Student: The target is a bacterial DUF2958 domain-containing protein: MSRLLTEELSRSLPKLRAQERSEDPIVHAIFFFPLSDWKWFVTEGERNGNDVTFFGYVEGFEAELGHFTLSELGGVDIDGFKIERVEDFEPAPLQHCLELHSGRSRTSG

The starting antibody Fv, numbered sequentially along each chain, is: VH: EVQLVESGGGLVQPGGSLRLSCAASGFTFSDYNIHWVRQAPGKGLEWVAATFIKYDVTTYADSVKGRFTISADTSKNTAYLQMNSLRAEDTAVYYCARSTVYFPFLFDYWGQGTLVTVSS VL: DIQMTQSPSSLSASVGDRVTITCRASQSVFEYLAWYQQKPGKAPKLLIYSASTLQSGVPSRFSGSRSGTDFTLTISSLQPEDFATYYCQQHYNGATFGQGTKVEIK

Structure prediction before any mutation:
């Protein structure tokens, strides 16, 4: 288990594509980098060899659904600043999570 | 148009001090990060320092920690590099560069540089 | 610390040639690799980021690719304005530059 993928999250996280037909999938974790506006709203994940592939809504250069990996996020360390997990997070629909945690103005339409 | 204009370079003796300025225009200064990147004559590029203005964090290359201080004055849209205890190996063109909060170490715009020469 | 090893250090080419420059990271930087062009007396100019994404305004003859920790900048048909020094830079953990590749006219 890692700082980002706790034992609890590993058990509860739906497999890749499990929510692909949902218009408002359940977010099971939120990752963020404290020196950036990057946020990862994690909806699904699955072991892929010695790594884990996640899927979710990514507030990055563009805000979009996408895949990302535990090794990619877990390896970030800039002068001791690392990608972190929102603590005490209760799973909730993506739209609700965006209202509470998004750093962006949401675009309707 | 995005512009970064460096100033304050010059000739200084070892052990001396200089303060560089980076005047920014054409973008919302507090929404971006400002970096200093240097290039010794005939050599490659070396990152020196950053101010992550939105997050109020500064970081430094090990080679300059304790001697250089980066800062920003958002009222003047200007970043500074205070260089103390200068050494001959600090001789370089110093570039000011900008990064976004989504790519903190990707330098999408650069100034034209200011030359710092540290020599007896 | 992540080290970037760039090769060759210089090359000579003619207008119209296909030019390839390589950069190797000492550990994984995933896709977070940028390429810059620098002409004498000028600041670097961003060409490519995230290994293969072209910066706005950069001609399509420039392209980038990744295989593991090996990265390649390709100029498909060299133009007179492309004679410059090229630097790779990882942007995954801080900023580390390669030593540069000077592209000269033959």
């Amino acid at each position: 288990m890692s700082r980002l993928l706790t034992e609890e999250l590993s058990r509860s996280l739906p497999k890749l594509r499990a929510q692909e037909r949902s218009e408002d999938p359940i977010v099971h974790a939120i990752f963020f980098f404290p020196l950036s506006d990057w946020k990862w709203f994690v909806t699904e994940g699955e072991r892929n060899g010695n790594d884990v592939t996640f899927f979710g809504y990514v507030e990055g250069f563009e805000a979009e659904l996408g895949h990302f990996t535990l090794s990619e996020l877990g390896g970030v360390d800039i002068d001791g600043f690392k990608i972190e997990r929102v603590e005490d997070f209760e799973p909730a629909p993506l739209q609700h999570c965006l209202e509470l945690h998004s750093g962006r103005s949401r675009t309707s339409g | 148009e995005v512009q970064l204009v460096e100033s304050g370079g010059g000739l200084v003796q070892p052990g001396g001090s200089l303060r560089l300025s980076c005047a920014a225009s054409g973008f919302t200064f507090s929404d971006y990060n400002i970096h200093w990147v240097r290039q010794a004559p005939g050599k490659g590029l070396e990152w020196v320092a950053a101010t992550f203005i939105k997050y109020d964090v500064t970081t430094y290359a090990d080679s300059v920690k304790g001697r250089f201080t980066i800062s920003a004055d958002t009222s003047k849209n200007t970043a500074y590099l205070q260089m103390n205890s200068l050494r001959a190996e600090d001789t370089a063109v110093y570039y000011c560069a900008r990064s976004t909060v989504y790519f903190p170490f990707l330098f999408d715009y650069w100034g034209q540089g200011t030359l710092v020469t540290v020599s007896s | 610390d992540i080290q970037m090893t760039q090769s060759p250090s210089s090359l000579s080419a003619s207008v119209g040639d296909r030019v390839t420059i390589t950069c190797r990271a000492s550990q994984s930087v995933f896709e977070y690799l940028a390429w810059y062009q620098q002409k004498p007396g000028k600041a670097p100019k961003l060409l490519i980021y995230s290994a293969s994404t072209l910066q706005s305004g950069v001609p399509s003859r420039f392209s980038g690719s990744r295989s593991g920790t090996d990265f390649t900048l390709t100029i498909s048909s060299l133009q007179p304005e492309d004679f410059a020094t090229y630097y790779c830079q990882q942007h995954y953990n801080g900023a580390t530059f390669g030593q540069g590749t000077k592209v000269e006219i033959k």

All structures and binding effects here are predicted, not measured.

After heavy-chain Y55L with light-chain Y49K and N93L, does the binder bind more or less avidly?

Tutor: Far less avidly, the predictions suggest, with no reliable pose. Heavy-chain Y55 hydrogen-bonds to target S36 and D37, and light-chain N93 to the backbone of target G75 and D77, while light-chain Y49 only grazes target F61. Leucine side chains cannot make those bonds, which may contribute.

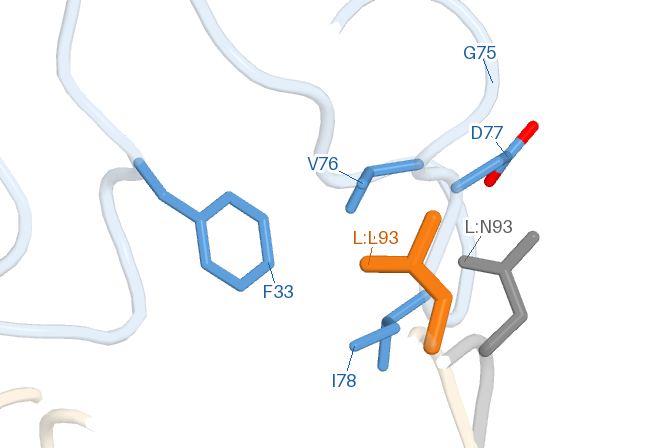
Light-chain N93L, overlaid on the earlier pose near target G75, V76 and D77, with the old side chain gray, the new orange and the target blue. Dashes in these pictures mark polar contacts in a single prediction; the description keeps to bonds found in a majority of the models.

Student: Should I expect heavy-chain Y102T with light-chain F30S and Y92F to leave binding intact, or change it?

Tutor: Leave it about intact, as modelled, so the start remains the running best. Heavy-chain T102 loses much of tyrosine's packing but keeps the backbone bond to target W38 and hydrogen-bonds to target D37. The light chain loses some packing and Y92's bonds, but its S28 now bonds to target E72, perhaps compensating.

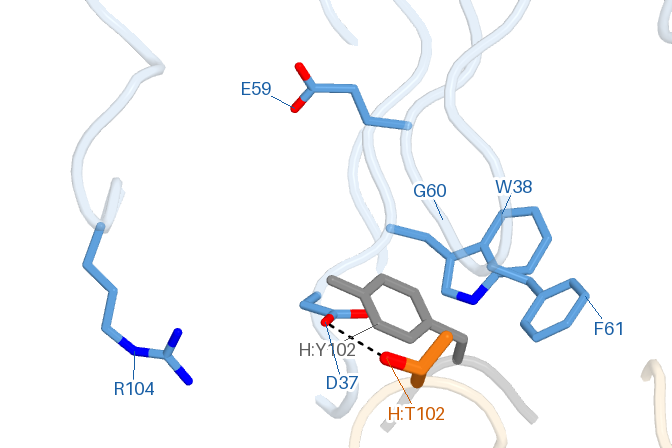
Heavy-chain Y102T near target D37, W38 and F61.

Student: Does the variant with heavy-chain Y55F and light-chain Y92L bind more tightly than the running best?

Tutor: No, it is predicted to bind far less tightly. Heavy-chain F55 still lies against target L35 and S36 but, lacking a hydroxyl, makes no hydrogen bonds. Light-chain L92 only brushes target V76 and I78. Since phenylalanine is tolerated there, losing the ring may matter.

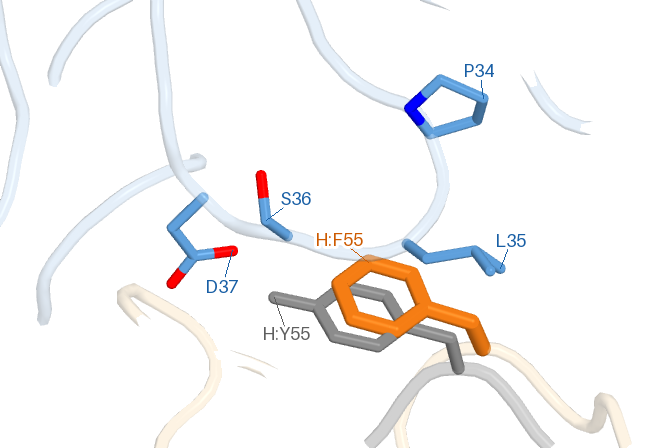
Heavy-chain Y55F near target L35, S36 and D37.

Student: Would heavy-chain Y55K with light-chain N93V be worth keeping?

Tutor: No, predicted binding declines. Heavy-chain K55 forms a salt bridge with target D37, but neighbouring K54 loses its own. Light-chain V93 rests against target V76 without asparagine's backbone bonds, a plausible cost.

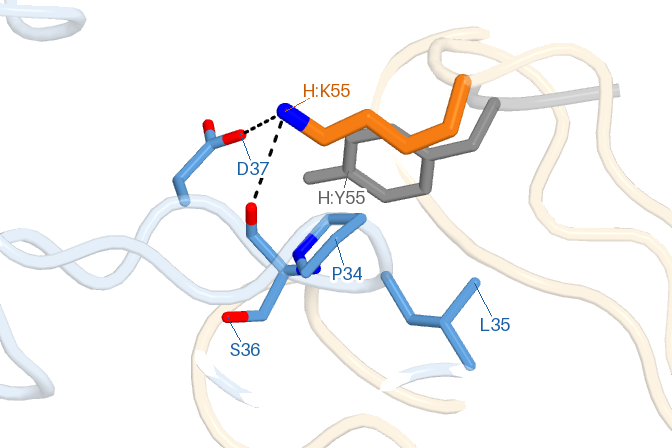
Heavy-chain Y55K near target S36 and D37.

Student: Which direction does binding move with heavy-chain F52M and Y102F?

Tutor: Sharply downward in the prediction, with no dependable pose. The changes remove the ring at 52 that sits against target L35, and the hydroxyl from a tyrosine that touches target D37, W38, G60, F61 and R104. This variant alone cannot separate them.

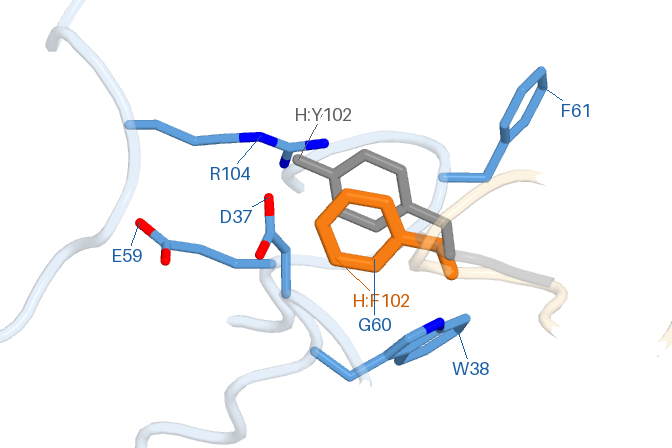
Heavy-chain Y102F, overlaid on the earlier pose near target W38, F61 and R104.

Student: After heavy-chain F52L and F103T with light-chain F30Y, is binding more or less avid?

Tutor: Much less avid, by prediction, and the pose is again uncertain. The heavy chain gives up rings that cover target L35 and F61, possibly leaving those hydrophobic side chains poorly buried. Light-chain position 30, beside target S71 and E72, gains a hydroxyl of unknown effect.

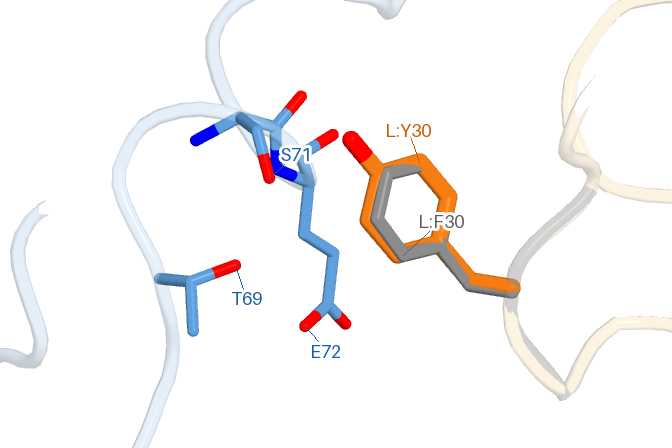
Light-chain F30Y, overlaid on the earlier pose near target S71 and E72.

Student: Should I expect heavy-chain V57L and Y102R to alter binding?

Tutor: Yes, expect a change for the worse. L57 adds target P34 to its contacts with L35 and F81. R102 bonds to the backbone of target G60 but loses packing against D37, W38 and R104. A positive charge may sit poorly near that target arginine.

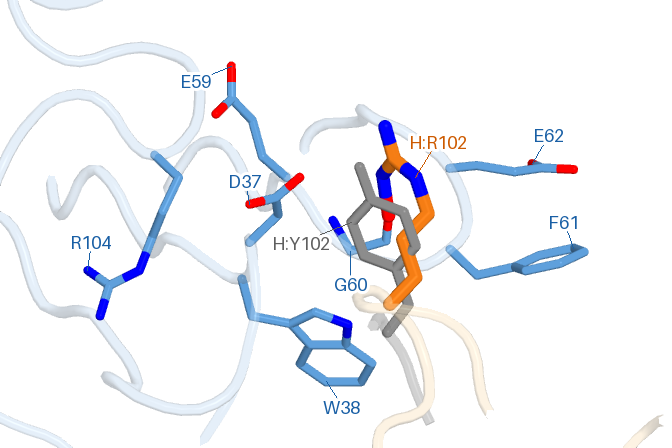
Heavy-chain Y102R near target W38, G60, F61 and R104.

Student: Does the heavy-chain Y55I and Y102F variant bind more tightly than the running best?

Tutor: No, about as tightly in the model, and it is not kept. I55 touches only target L35, while F102 retains most of tyrosine's contacts. So the hydrogen bonds at 55 appear dispensable here, and F52M becomes the likelier culprit in the earlier pairing with Y102F.

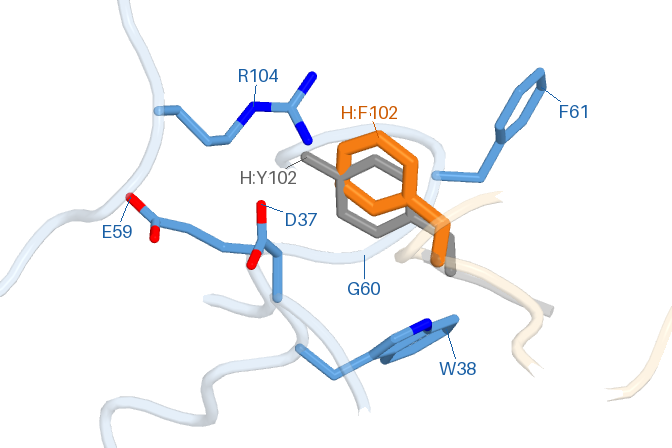
Heavy-chain Y102F near target D37, G60 and F61.

Student: If heavy-chain V57M and Y102R were adopted, would they be worth keeping?

Tutor: No, computed binding declines steeply. M57 touches the same target residues as leucine did, but R102 now keeps only its backbone bond to target W38. Losing the packing on target G60 and F61 may explain the larger drop.

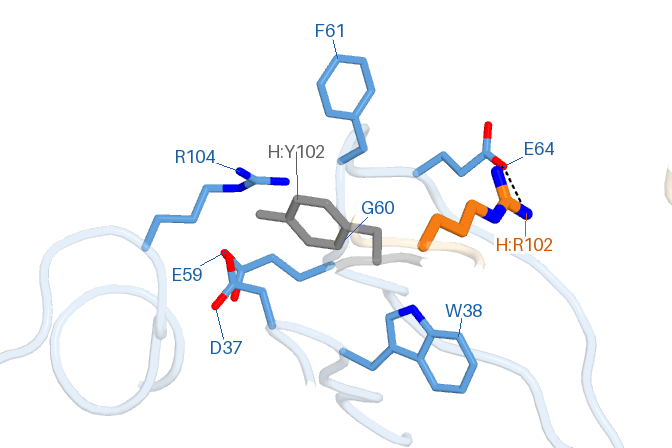
Heavy-chain Y102R near target W38, G60 and F61.

Student: Which way does binding move with light-chain Y92I and G94W?

Tutor: Far downward, as predicted, with no trustworthy pose. Isoleucine removes the ring that lies on target G75 and V76, along with its hydroxyl, a partner for backbone bonds. Tryptophan may also crowd the spot where glycine just reaches target I78.

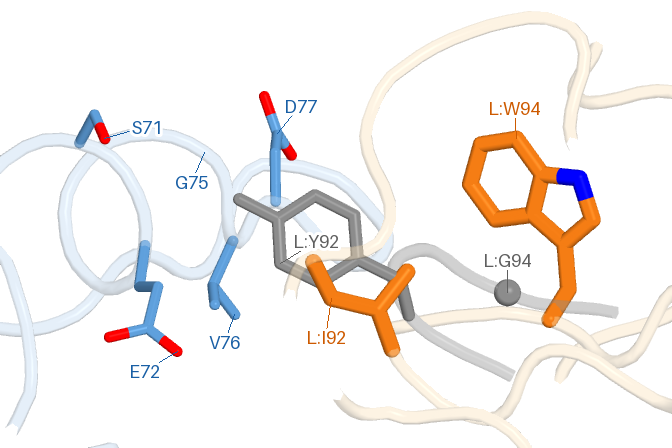
Light-chain Y92I and G94W near target E72, G75 and V76.

Student: After heavy-chain Y55R and T100D with light-chain H91F, is binding more or less avid?

Tutor: More avid, the model suggests, and this becomes the running best. Heavy-chain R55 forms a salt bridge with target D37 and bonds to the backbone of P34 and S36. Arginine offers more hydrogen-bond donors than lysine, which may suit this loop. Heavy-chain D100 only skims target F61 and light-chain F91 makes no lasting contact, but either could contribute indirectly.

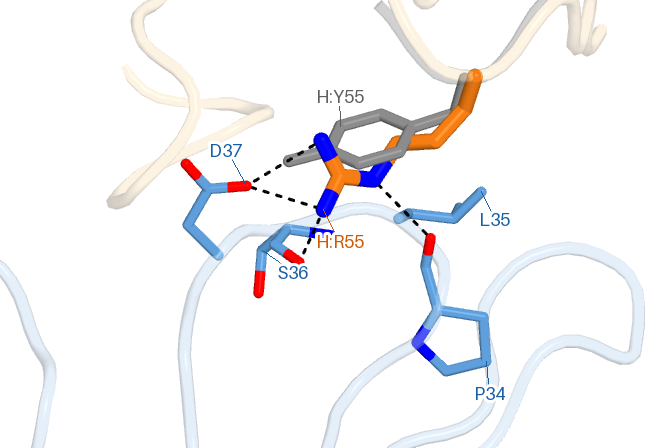
Heavy-chain Y55R near target P34, S36 and D37.

Student: Should I expect heavy-chain V101I and Y102F, with the light-chain reversion F91H, to leave binding intact?

Tutor: No, expect it to weaken. Heavy-chain I101 keeps valine's contacts with target D37, but F102 lacks the hydrogen bond that tyrosine makes to target R104 in the running best. That loss may matter, as may the reversion, although light-chain 91 has no stable target contact either way.

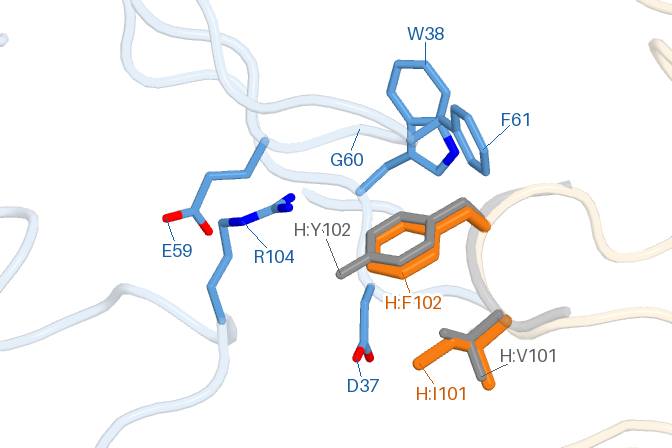
Heavy-chain Y102F and V101I near target D37, W38 and R104.

Student: Does the variant with heavy-chain F105S and light-chain F30V bind more tightly than the running best?

Tutor: No, less tightly, according to the prediction. Heavy-chain S105 scarcely reaches target I78, which phenylalanine covers. Light-chain V30 still touches target E72, but nearby Y32 loses its hydrogen bond to that glutamate. Either loss could be responsible.

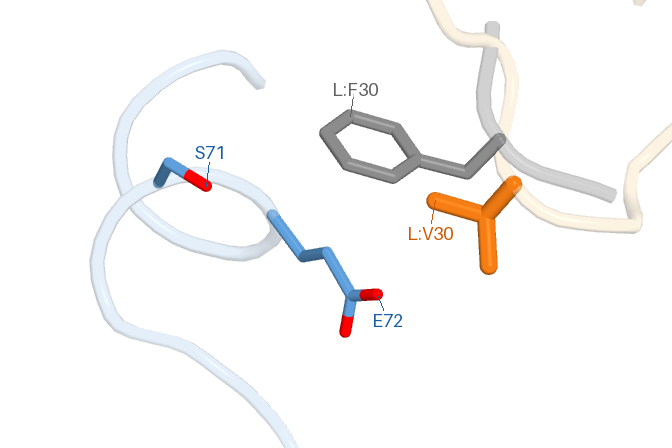
Light-chain F30V near target S71 and E72.

Student: Would heavy-chain Y102I with light-chain F30L be worth adopting?

Tutor: No, modelled binding declines. Heavy-chain I102 keeps the backbone bond to target W38 and packing on F61 but loses the other contacts, including the bond to R104. Light-chain Y32 again loses its bond to target E72, hinting that F30 helps position it.

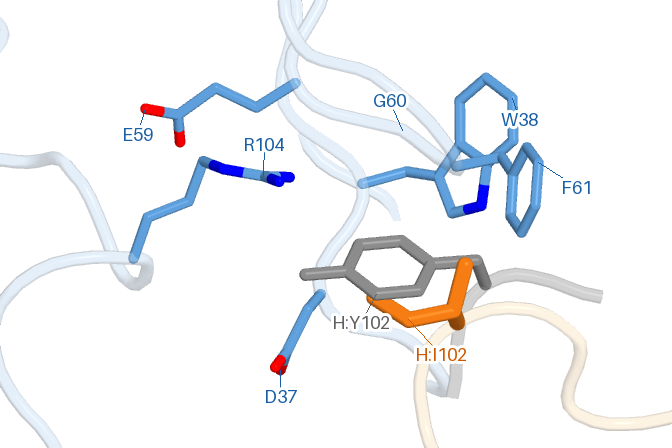
Heavy-chain Y102I near target W38, F61 and R104.

Student: Which direction does binding move with heavy-chain F103L and light-chain Y32S and N93P?

Tutor: Steeply downward in the model, and no convincing pose emerges. The changes remove a ring lying on target W38 and F61, a tyrosine bonded to target E72, and an asparagine bonded to target G75 and D77. Proline may also distort the light-chain loop, so the blame cannot be assigned.

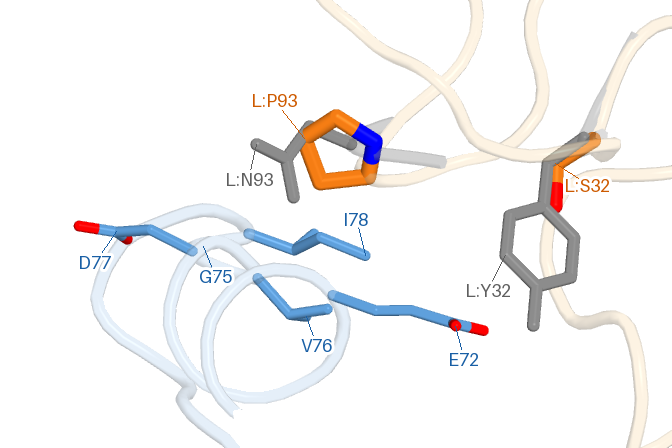
Light-chain N93P and Y32S, overlaid on the earlier pose near target E72, G75 and D77.

Student: After heavy-chain V101I and P104I, does the binder bind more or less avidly?

Tutor: More avidly, by prediction, so both are kept. Where P104 touches only target S36, isoleucine also reaches hydrophobic F33 and L35. I101 keeps the same contacts with target D37. The added packing at 104 is the likelier cause, though neither change appears alone.

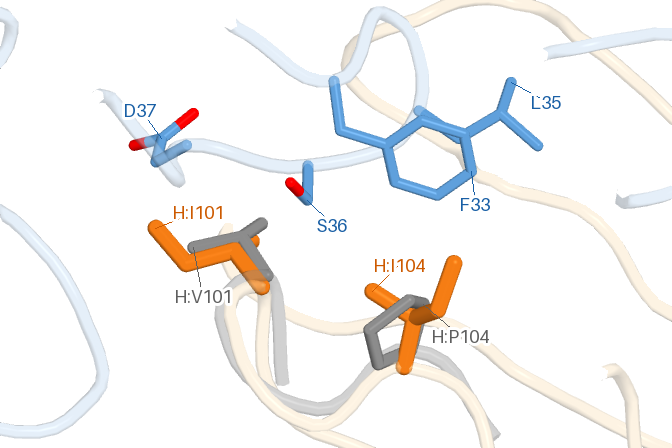
Heavy-chain V101I and P104I near target F33, L35, S36 and D37.

Student: Which design is best overall?

Tutor: This last variant, predicted to bind far better than the start, with a well-defined interface. It carries heavy-chain Y55R, T100D, V101I and P104I, and light-chain H91F: VH: EVQLVESGGGLVQPGGSLRLSCAASGFTFSDYNIHWVRQAPGKGLEWVAATFIKRDVTTYADSVKGRFTISADTSKNTAYLQMNSLRAEDTAVYYCARSDIYFIFLFDYWGQGTLVTVSS VL: DIQMTQSPSSLSASVGDRVTITCRASQSVFEYLAWYQQKPGKAPKLLIYSASTLQSGVPSRFSGSRSGTDFTLTISSLQPEDFATYYCQQFYNGATFGQGTKVEIK

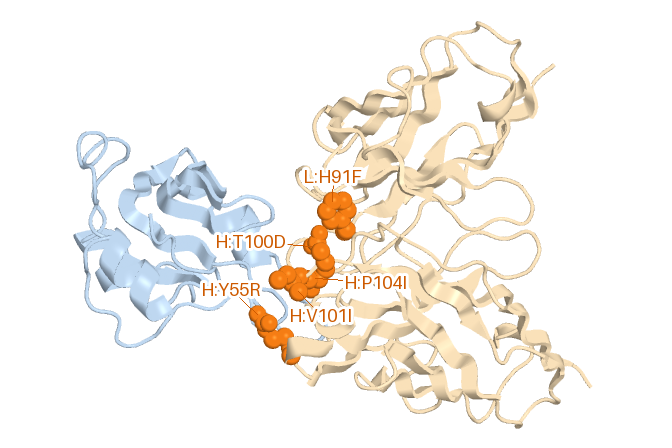
The final complex, with the target pale blue, the binder pale orange and the changed side chains as orange spheres.

Student: What does this target want from a binder?

Tutor: The predictions favor hydrophobic cover bordered by well-placed polar groups. On the heavy chain, that means rings at 52, 103 and 105 against target L35, W38, F61 and I78, and isoleucine at 104 reaching target F33. Arginine at 55 suits target D37 and the adjacent backbone. Position 101 bonds through its backbone to target D37, and tyrosine at 102 adds broad packing and a bond to target R104.

On the light chain, they favor F30 and Y32 at target E72, an aromatic residue at 92 over target V76, and asparagine at 93 for the backbone of target G75 and D77.

They disfavor arginine at heavy-chain 102, loss of the rings at heavy-chain 52 or 103, aliphatic residues at light-chain 92, and nonpolar ones at light-chain 93. Every variant combines changes, so each single-position preference remains an inference.